A lone valine sat in a loop among the largely charged and polar residues of this site on Spx, a global transcriptional regulator from Bacillaceae. The binder was an 83-residue minibinder with two helices facing the site. Nothing here was made or assayed, so all structures and binding effects are predictions.

Target sequence: MTVHIYGVSCSSTRKARQWFRKNGIAYKERNILHQPLTIDELKNILQMTVEGTDEILSTRSKIFKELNLNVEDLSLQTLLKLIHKYPRLLKSPILVDEKRFQVGYHEEDIRQFLPRKTRQLQWLQWKVDLGLIKG

Starting binder: SEEEEDEERPERGELTRKEEEEEREGYAMIEELKVLFFIIKKMKRAIRRSGLSEATKAFLLAFLERIRKMIMAVVRFIRLNYT

This is the structural model for those sequences.
């Protein structure tokens, strides 16, 4: 199971990469400035979101402000073409595999990419260490 | 005893079946929660385009944002514990 890291060179991307490496999770990293996401790849990412484009757009970015976008008035196709042309419109990093999705680096949330049994074992061990269950 | 480890295979299988069922239920629940995000988005749009005062807009938008964050916390909880 391979996680895709889509992003730019930044501290959050480095933290995600280091976390996957430390935890032995296979990953493929793409610098979206050098190899922008295709329209089809962006559509696939959107299917993984719960809020759609709002989850992946960097509305605080310089390019977003310069373009003065009103996302609610743009067609999806137009928005995706803009993201392809201006990859910095995307939040970085975007972390995705077949079932899991996350934007940015969040130490607790990134654990979703661990196998579920690993997460369960870590939680059980934490309970034992705290004396919450007999172990 | 070591023989009871063999009988534990049904427990592991049941746990795996429970995990598969929980995963299906978790993703189904996340799909239902997407409707709430869509509704909140529409409400925010209506508030922004309304004739309400800027102070009233700020209060309503902040309230909806708190609700959105609570729903997202539920999504994160499901992703971490049930998928």
């Amino acid at each position: 199971m391979t996680v895709h890291i889509y992003g730019v060179s930044c501290s959050s991307t480095r933290k995600a990469r280091q976390w996957f490496r430390k935890n032995g999770i296979a990953y493929k990293e793409r610098n979206i400035l050098h190899q922008p996401l295709t329209i089809d790849e962006l559509k696939n990412i959107l299917q993984m979101t719960v809020e759609g484009t709002d989850e992946i757009l960097s509305t605080r970015s310089k390019i977003f402000k310069e373009l003065n976008l009103n996302v609610e008035d743009l067609s999806l196709q137009t928005l995706l073409k803009l993201i392809h042309k201006y990859p910095r419109l995307l939040k970085s990093p975007i972390l995705v595999d077949e079932k899991r999705f996350q934007v940015g680096y969040h130490e607790e949330d990134i654990r979703q990419f661990l196998p579920r049994k690993t997460r369960q074992l870590q939680w059980l061990q934490w309970k034992v260490d705290l004396g919450l269950i007999k172990g | 005893s070591e023989e009871e480890e063999d009988e534990e295979r049904p427990e592991r299988g049941e746990l795996t079946r429970k995990e598969e069922e929980e995963e299906r239920e978790g993703y189904a629940m996340i799909e239902e929660l997407k409707v709430l995000f869509f509704i909140i988005k529409k409400m925010k749009r209506a508030i922004r385009r309304s004739g309400l005062s800027e102070a009233t807009k700020a209060f309503l938008l902040a309230f909806l944002e708190r609700i959105r964050k609570m729903i997202m916390a539920v999504v994160r909880f499901i992703r971490l514990n049930y998928t």

Each mutant was built on the baseline, the best design up to that point, and compared with it. All mutations were in the binder.

## Arg76His + Leu80Ala

On the second helix, Arg76 formed a salt bridge with target Asp109, and Leu80 lay against target Asp109, Arg111 and Gln112. According to the prediction, this mutant bound worse than the baseline, and it was dropped. His76 still hydrogen-bonded to Asp109, but Ala80 kept only a backbone bond to target Arg119. Losing the leucine's packing may have been the larger cost.

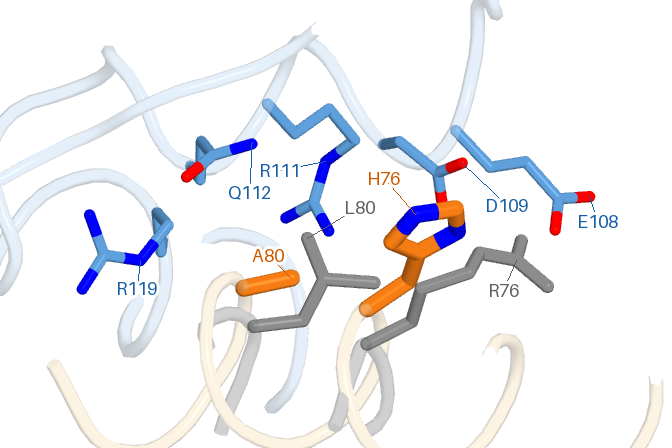
Leu80Ala and Arg76His near target Asp109, Arg111 and Gln112, with old side chains gray, new ones orange and target residues blue. Throughout, dashed lines are the polar contacts of just the one model drawn; a bond that most other predictions lack is treated as absent in the text.

## Arg68Tyr + Arg76Lys

Both second-helix arginines paired with target acids, Arg68 with Glu51 and Arg76 with Asp109. With these mutations, modelled binding weakened sharply, and the baseline stayed. Lys76 preserved its salt bridge, whereas Tyr68 offered Glu51 packing and a neutral hydrogen bond. That suggested the damage lay at position 68.

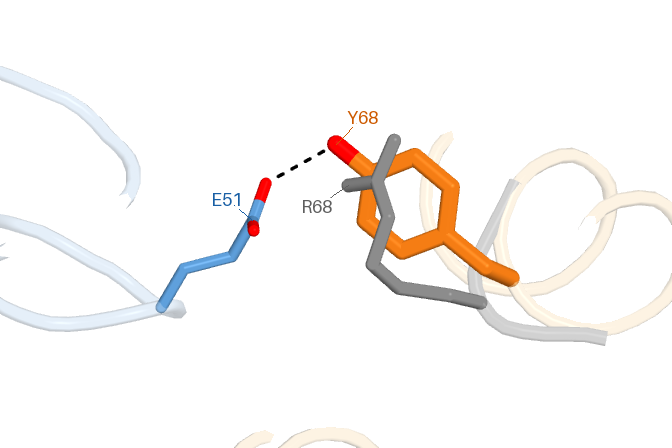
Arg68Tyr beside target Glu51.

## Glu23Asp + Arg68Asn

Glu23, on the first helix, paired with target Lys99, and Arg68 with target Glu51. Our calculations indicated that the mutations disfavored complex formation, so neither was kept. The shorter Asp23 switched to target Arg116, Asn68 only hydrogen-bonded to Glu51, and binder Lys41 lost its bridge to target Asp54. Any of these broken pairs could have contributed.

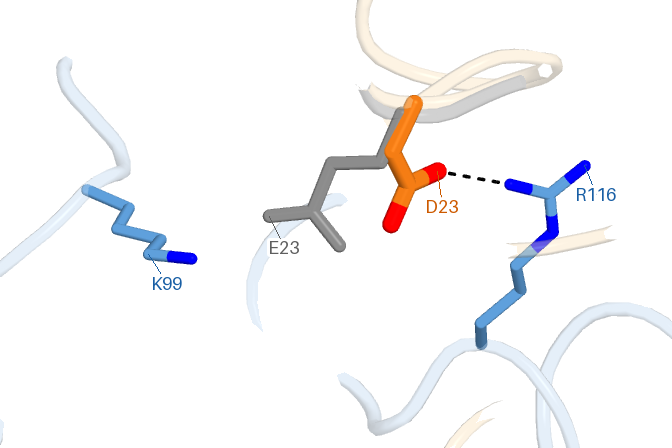
Glu23Asp with target Lys99 and Arg116.

## Phe37Asp + Arg45Lys

On the first helix, Phe37 covered target Val50 and Glu51, and Arg45 formed a salt bridge with target Glu72. The model suggested little effect on binding, and the baseline stood. Asp37 put like charge near Glu51, Lys45 hardly reached Glu72, and binder Arg68 moved from Glu51 to target Asp54. The contacts did not explain why this was tolerated.

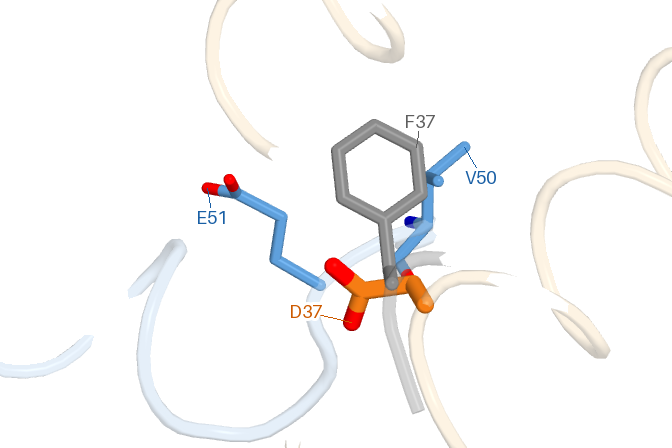
Phe37Asp beside target Val50 and Glu51.

## Arg49Ala + Arg76Ala

Arg49, on the first helix, grazed target Glu72, while Arg76 paired with target Asp109. With both alanines in place, predicted binding was about the same, and they were not retained. Ala49 had no lasting contact and Ala76 only brushed Asp109, while binder Arg79 settled against target Gln112. The Asp109 salt bridge appeared dispensable, strengthening the case that the earlier losses came from positions 80 and 68.

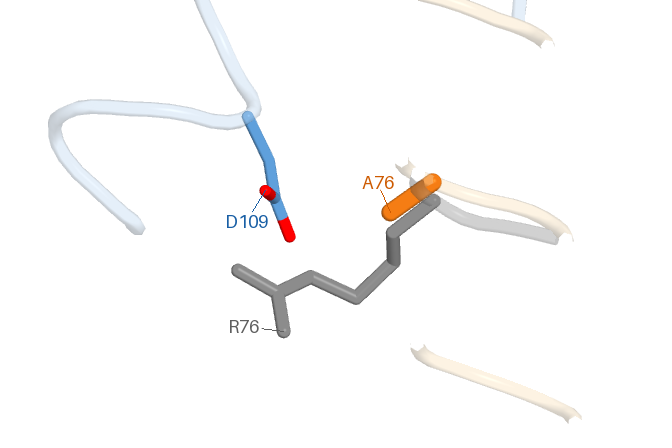
Arg76Ala beside target Asp109.

## Phe37Asn + Thr83Ile

Phe37 rested on target Val50 and Glu51, and the C-terminal Thr83 bonded through its backbone to target Arg100 and Arg119. The mutant was predicted to bind much like the baseline, which remained. Ile83 kept both bonds, which needed no particular side chain. Asn37 made little contact, but binder Val75 closed onto Val50, perhaps compensating.

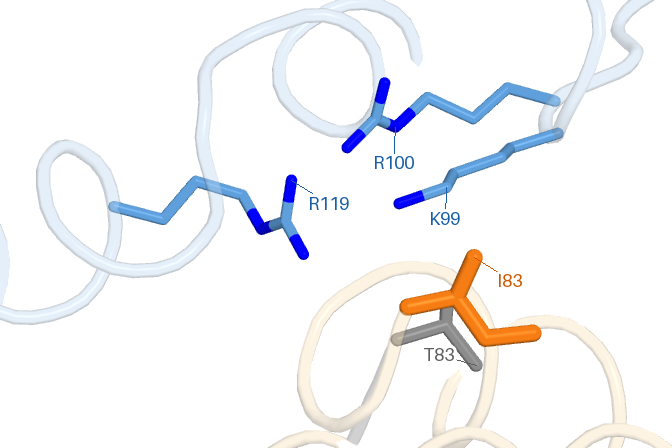
Thr83Ile near target Lys99, Arg100 and Arg119.

## Tyr27Arg + Lys34Gln

On the first helix, Tyr27 hydrogen-bonded to the backbone of target Lys99, and Lys34 lay against target Val50. These mutations were expected to weaken binding and were discarded. Gln34 stayed on Val50 and added a bond to the backbone of target Thr49, but Arg27 found no stable partner. A cation was probably a poor replacement for a ring next to Lys99.

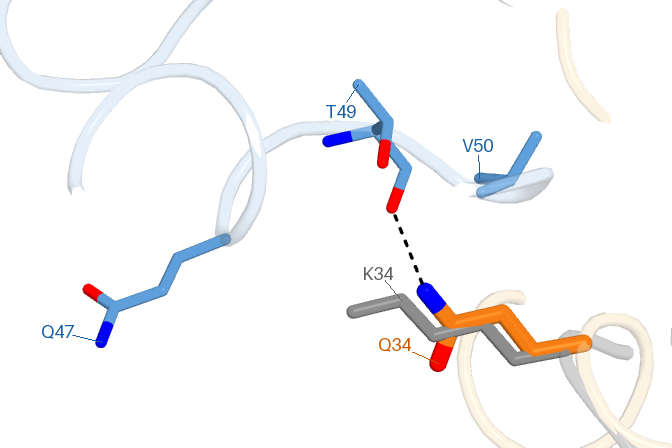
Lys34Gln with target Gln47, Thr49 and Val50.

## Glu23Gln + Arg79Asn

Glu23 paired with target Lys99, and Arg79, late in the second helix, bonded through its backbone to target Arg119. The calculations disfavored this complex, leaving the baseline unchanged. Asn79 kept that bond and added one to target Arg100, while Gln23 scarcely met Lys99. The missing negative charge was the likelier cause.

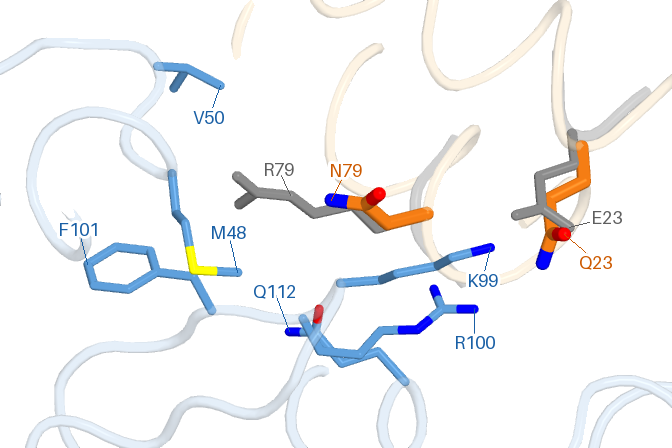
Arg79Asn and Glu23Gln near target Met48, Lys99, Arg100 and Gln112.

## Val75Ile + Leu80Glu

Val75, on the second helix, just reached target Val50, and Leu80 nestled against target Asp109, Arg111 and Gln112. From what the model said, binding likely fell steeply, and the pair was rejected. Glu80 gained a salt bridge to Arg111 but gave up the leucine's packing. Ile75 pressed on Val50 while binder Met72 lost contact with target Val50 and Glu51, so the extra bulk may have displaced its neighbor.

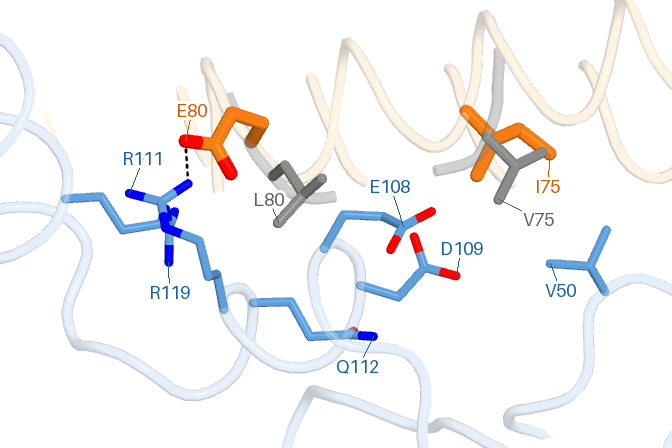
Leu80Glu and Val75Ile with target Val50, Asp109, Arg111 and Gln112.

## Thr16Arg + Arg49Asn

Thr16 had no persistent target contact, and Arg49 only skimmed target Glu72. With these first-helix mutations the binder plausibly bound the same in the model, and the baseline was kept. Neither new side chain engaged the target, as suited positions on the fringe of the interface.

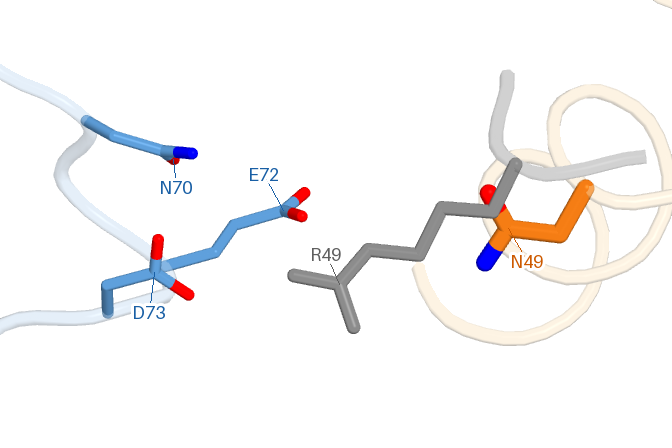
Arg49Asn near target Asn70, Glu72 and Asp73.

## Glu19Tyr + Glu23Trp

Glu19, on the first helix, contacted target Arg116 and Gln120, and Glu23 paired with target Lys99. Predicted binding was worse than the baseline's, so the mutant was set aside. Tyr19 lost touch with the target, and Trp23 lay against Lys99 with no charge to offer. This basic patch seemed to prefer acids at these positions.

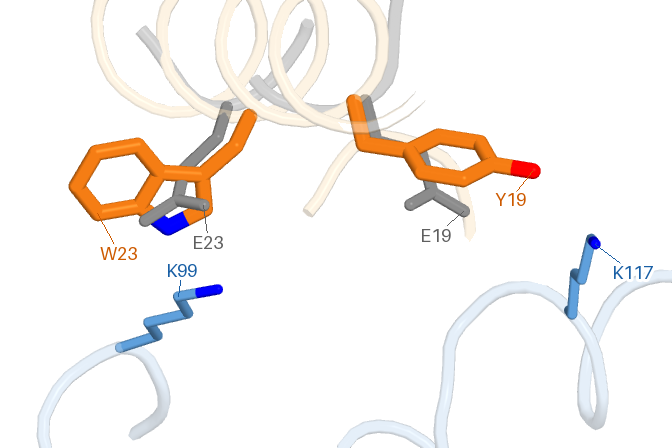
Glu19Tyr and Glu23Trp with target Lys99 and Lys117, the old binder laid onto the new pose.

## Glu23Arg + Tyr27His

Both residues held target Lys99, Glu23 by its charge and Tyr27 by its backbone. When the mutations were applied, computed binding weakened, and neither was carried forward. Arg23 set a positive charge beside the lysine, and His27 made only slight contact. Repulsion probably compounded the loss of both interactions.

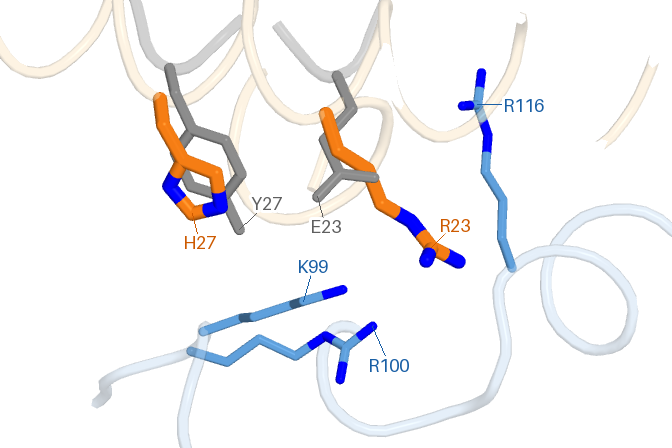
Glu23Arg and Tyr27His near target Lys99, Arg100 and Arg116.

## Phe37Leu + Leu80Glu

Phe37 lay across target Val50 and Glu51, and Leu80 across target Asp109, Arg111 and Gln112. Our calculations indicated less favorable binding, and the baseline held. Leu37 kept only Val50, and Glu80 traded packing for a salt bridge to Arg111 and a hydrogen bond to target Trp123. Since position 37 had tolerated harsher changes, the polar gains at 80 apparently could not replace leucine.

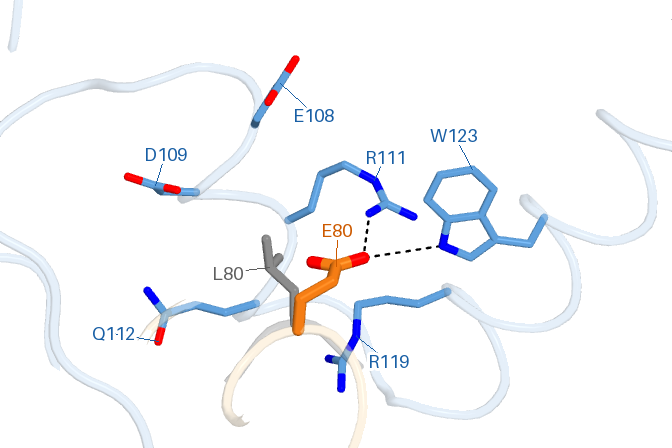
Leu80Glu with target Asp109, Arg111, Gln112 and Trp123.

## Glu23Asp + Phe37His

Glu23 bridged to target Lys99, and Phe37 sat on target Val50 and Glu51. The model pointed to diminished binding, and the mutant was dropped. His37 kept both contacts and hydrogen-bonded to Glu51, while Asp23 again left Lys99 for target Arg116. Glutamate's reach seemed to matter as well as its charge.

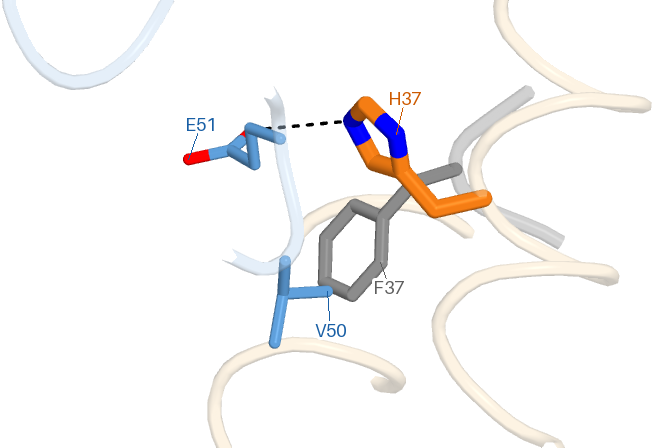
Phe37His beside target Val50 and Glu51.

## Tyr27Phe + Thr83Ile

Tyr27 hydrogen-bonded to the backbone of target Lys99, and Thr83 made backbone bonds to target Arg100 and Arg119. With these mutations the binder plausibly bound better in the prediction, and it became the baseline. Phe27 and binder Glu23 now packed against Lys99, binder Val75 met target Val50, and Ile83 kept its bonds. Thr83Ile had appeared in a neutral mutant, so the ring lying along the lysine was the likelier contributor, though it was never tried alone.

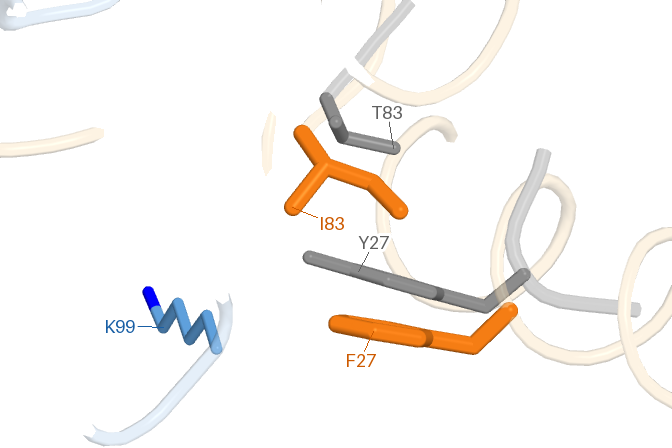
Thr83Ile and Tyr27Phe, with target Lys99 drawn.

## Phe37Met + Lys41Gln

In the new baseline, Phe37 covered target Val50 and Glu51, and Lys41, a helical turn away, paired with target Asp54. According to the prediction, this mutant bound better, and both mutations were kept. Met37 retained the packing, Gln41 hydrogen-bonded to Asp54 and the Glu51 backbone, and binder Lys34 gained a bond to the backbone of target Gln47. Flexible methionine may have let these polar groups settle closer, but the two mutations could not be separated.

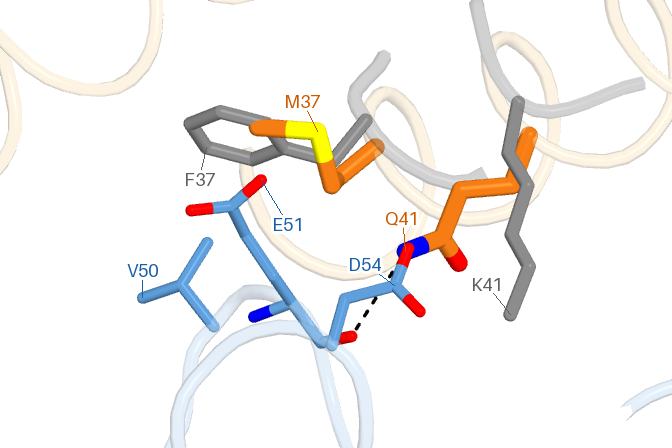
Phe37Met and Lys41Gln with target Val50, Glu51 and Asp54.

## What the target favored

The best design carried Tyr27Phe + Phe37Met + Lys41Gln + Thr83Ile. It was predicted to bind far better than the start, with a confidently modelled interface.

Final binder: SEEEEDEERPERGELTRKEEEEEREGFAMIEELKVLMFIIQKMKRAIRRSGLSEATKAFLLAFLERIRKMIMAVVRFIRLNYI

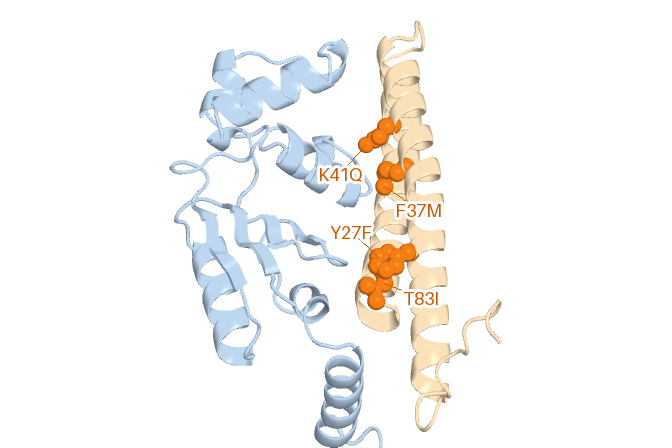
The final complex, with the target pale blue, the binder pale orange and side chains that differ from the start as orange spheres.

Because mutations came in pairs, preferences at single positions were inferences. At the target's basic patch, the predictions favored binder Glu23 and Phe27 on Lys99, with Glu19 and Glu22 facing Arg116. Around target Val50 and Glu51, they favored nonpolar cover from binder Met37, Met72 and Val75, Arg68 as a counter-charge, and Gln41 bonding to target Asp54 and the loop backbone. Binder Leu80 supplied packing against target Asp109, Arg111 and Gln112, while positions 16, 37, 45, 49, 76 and 83 tolerated some substitution.

The predictions argued against shortening, neutralizing or reversing the acid at 23, placing arginine or histidine at 27, and replacing Arg68 with a neutral residue. They also disfavored making Leu80 small or charged, even in exchange for a new salt bridge.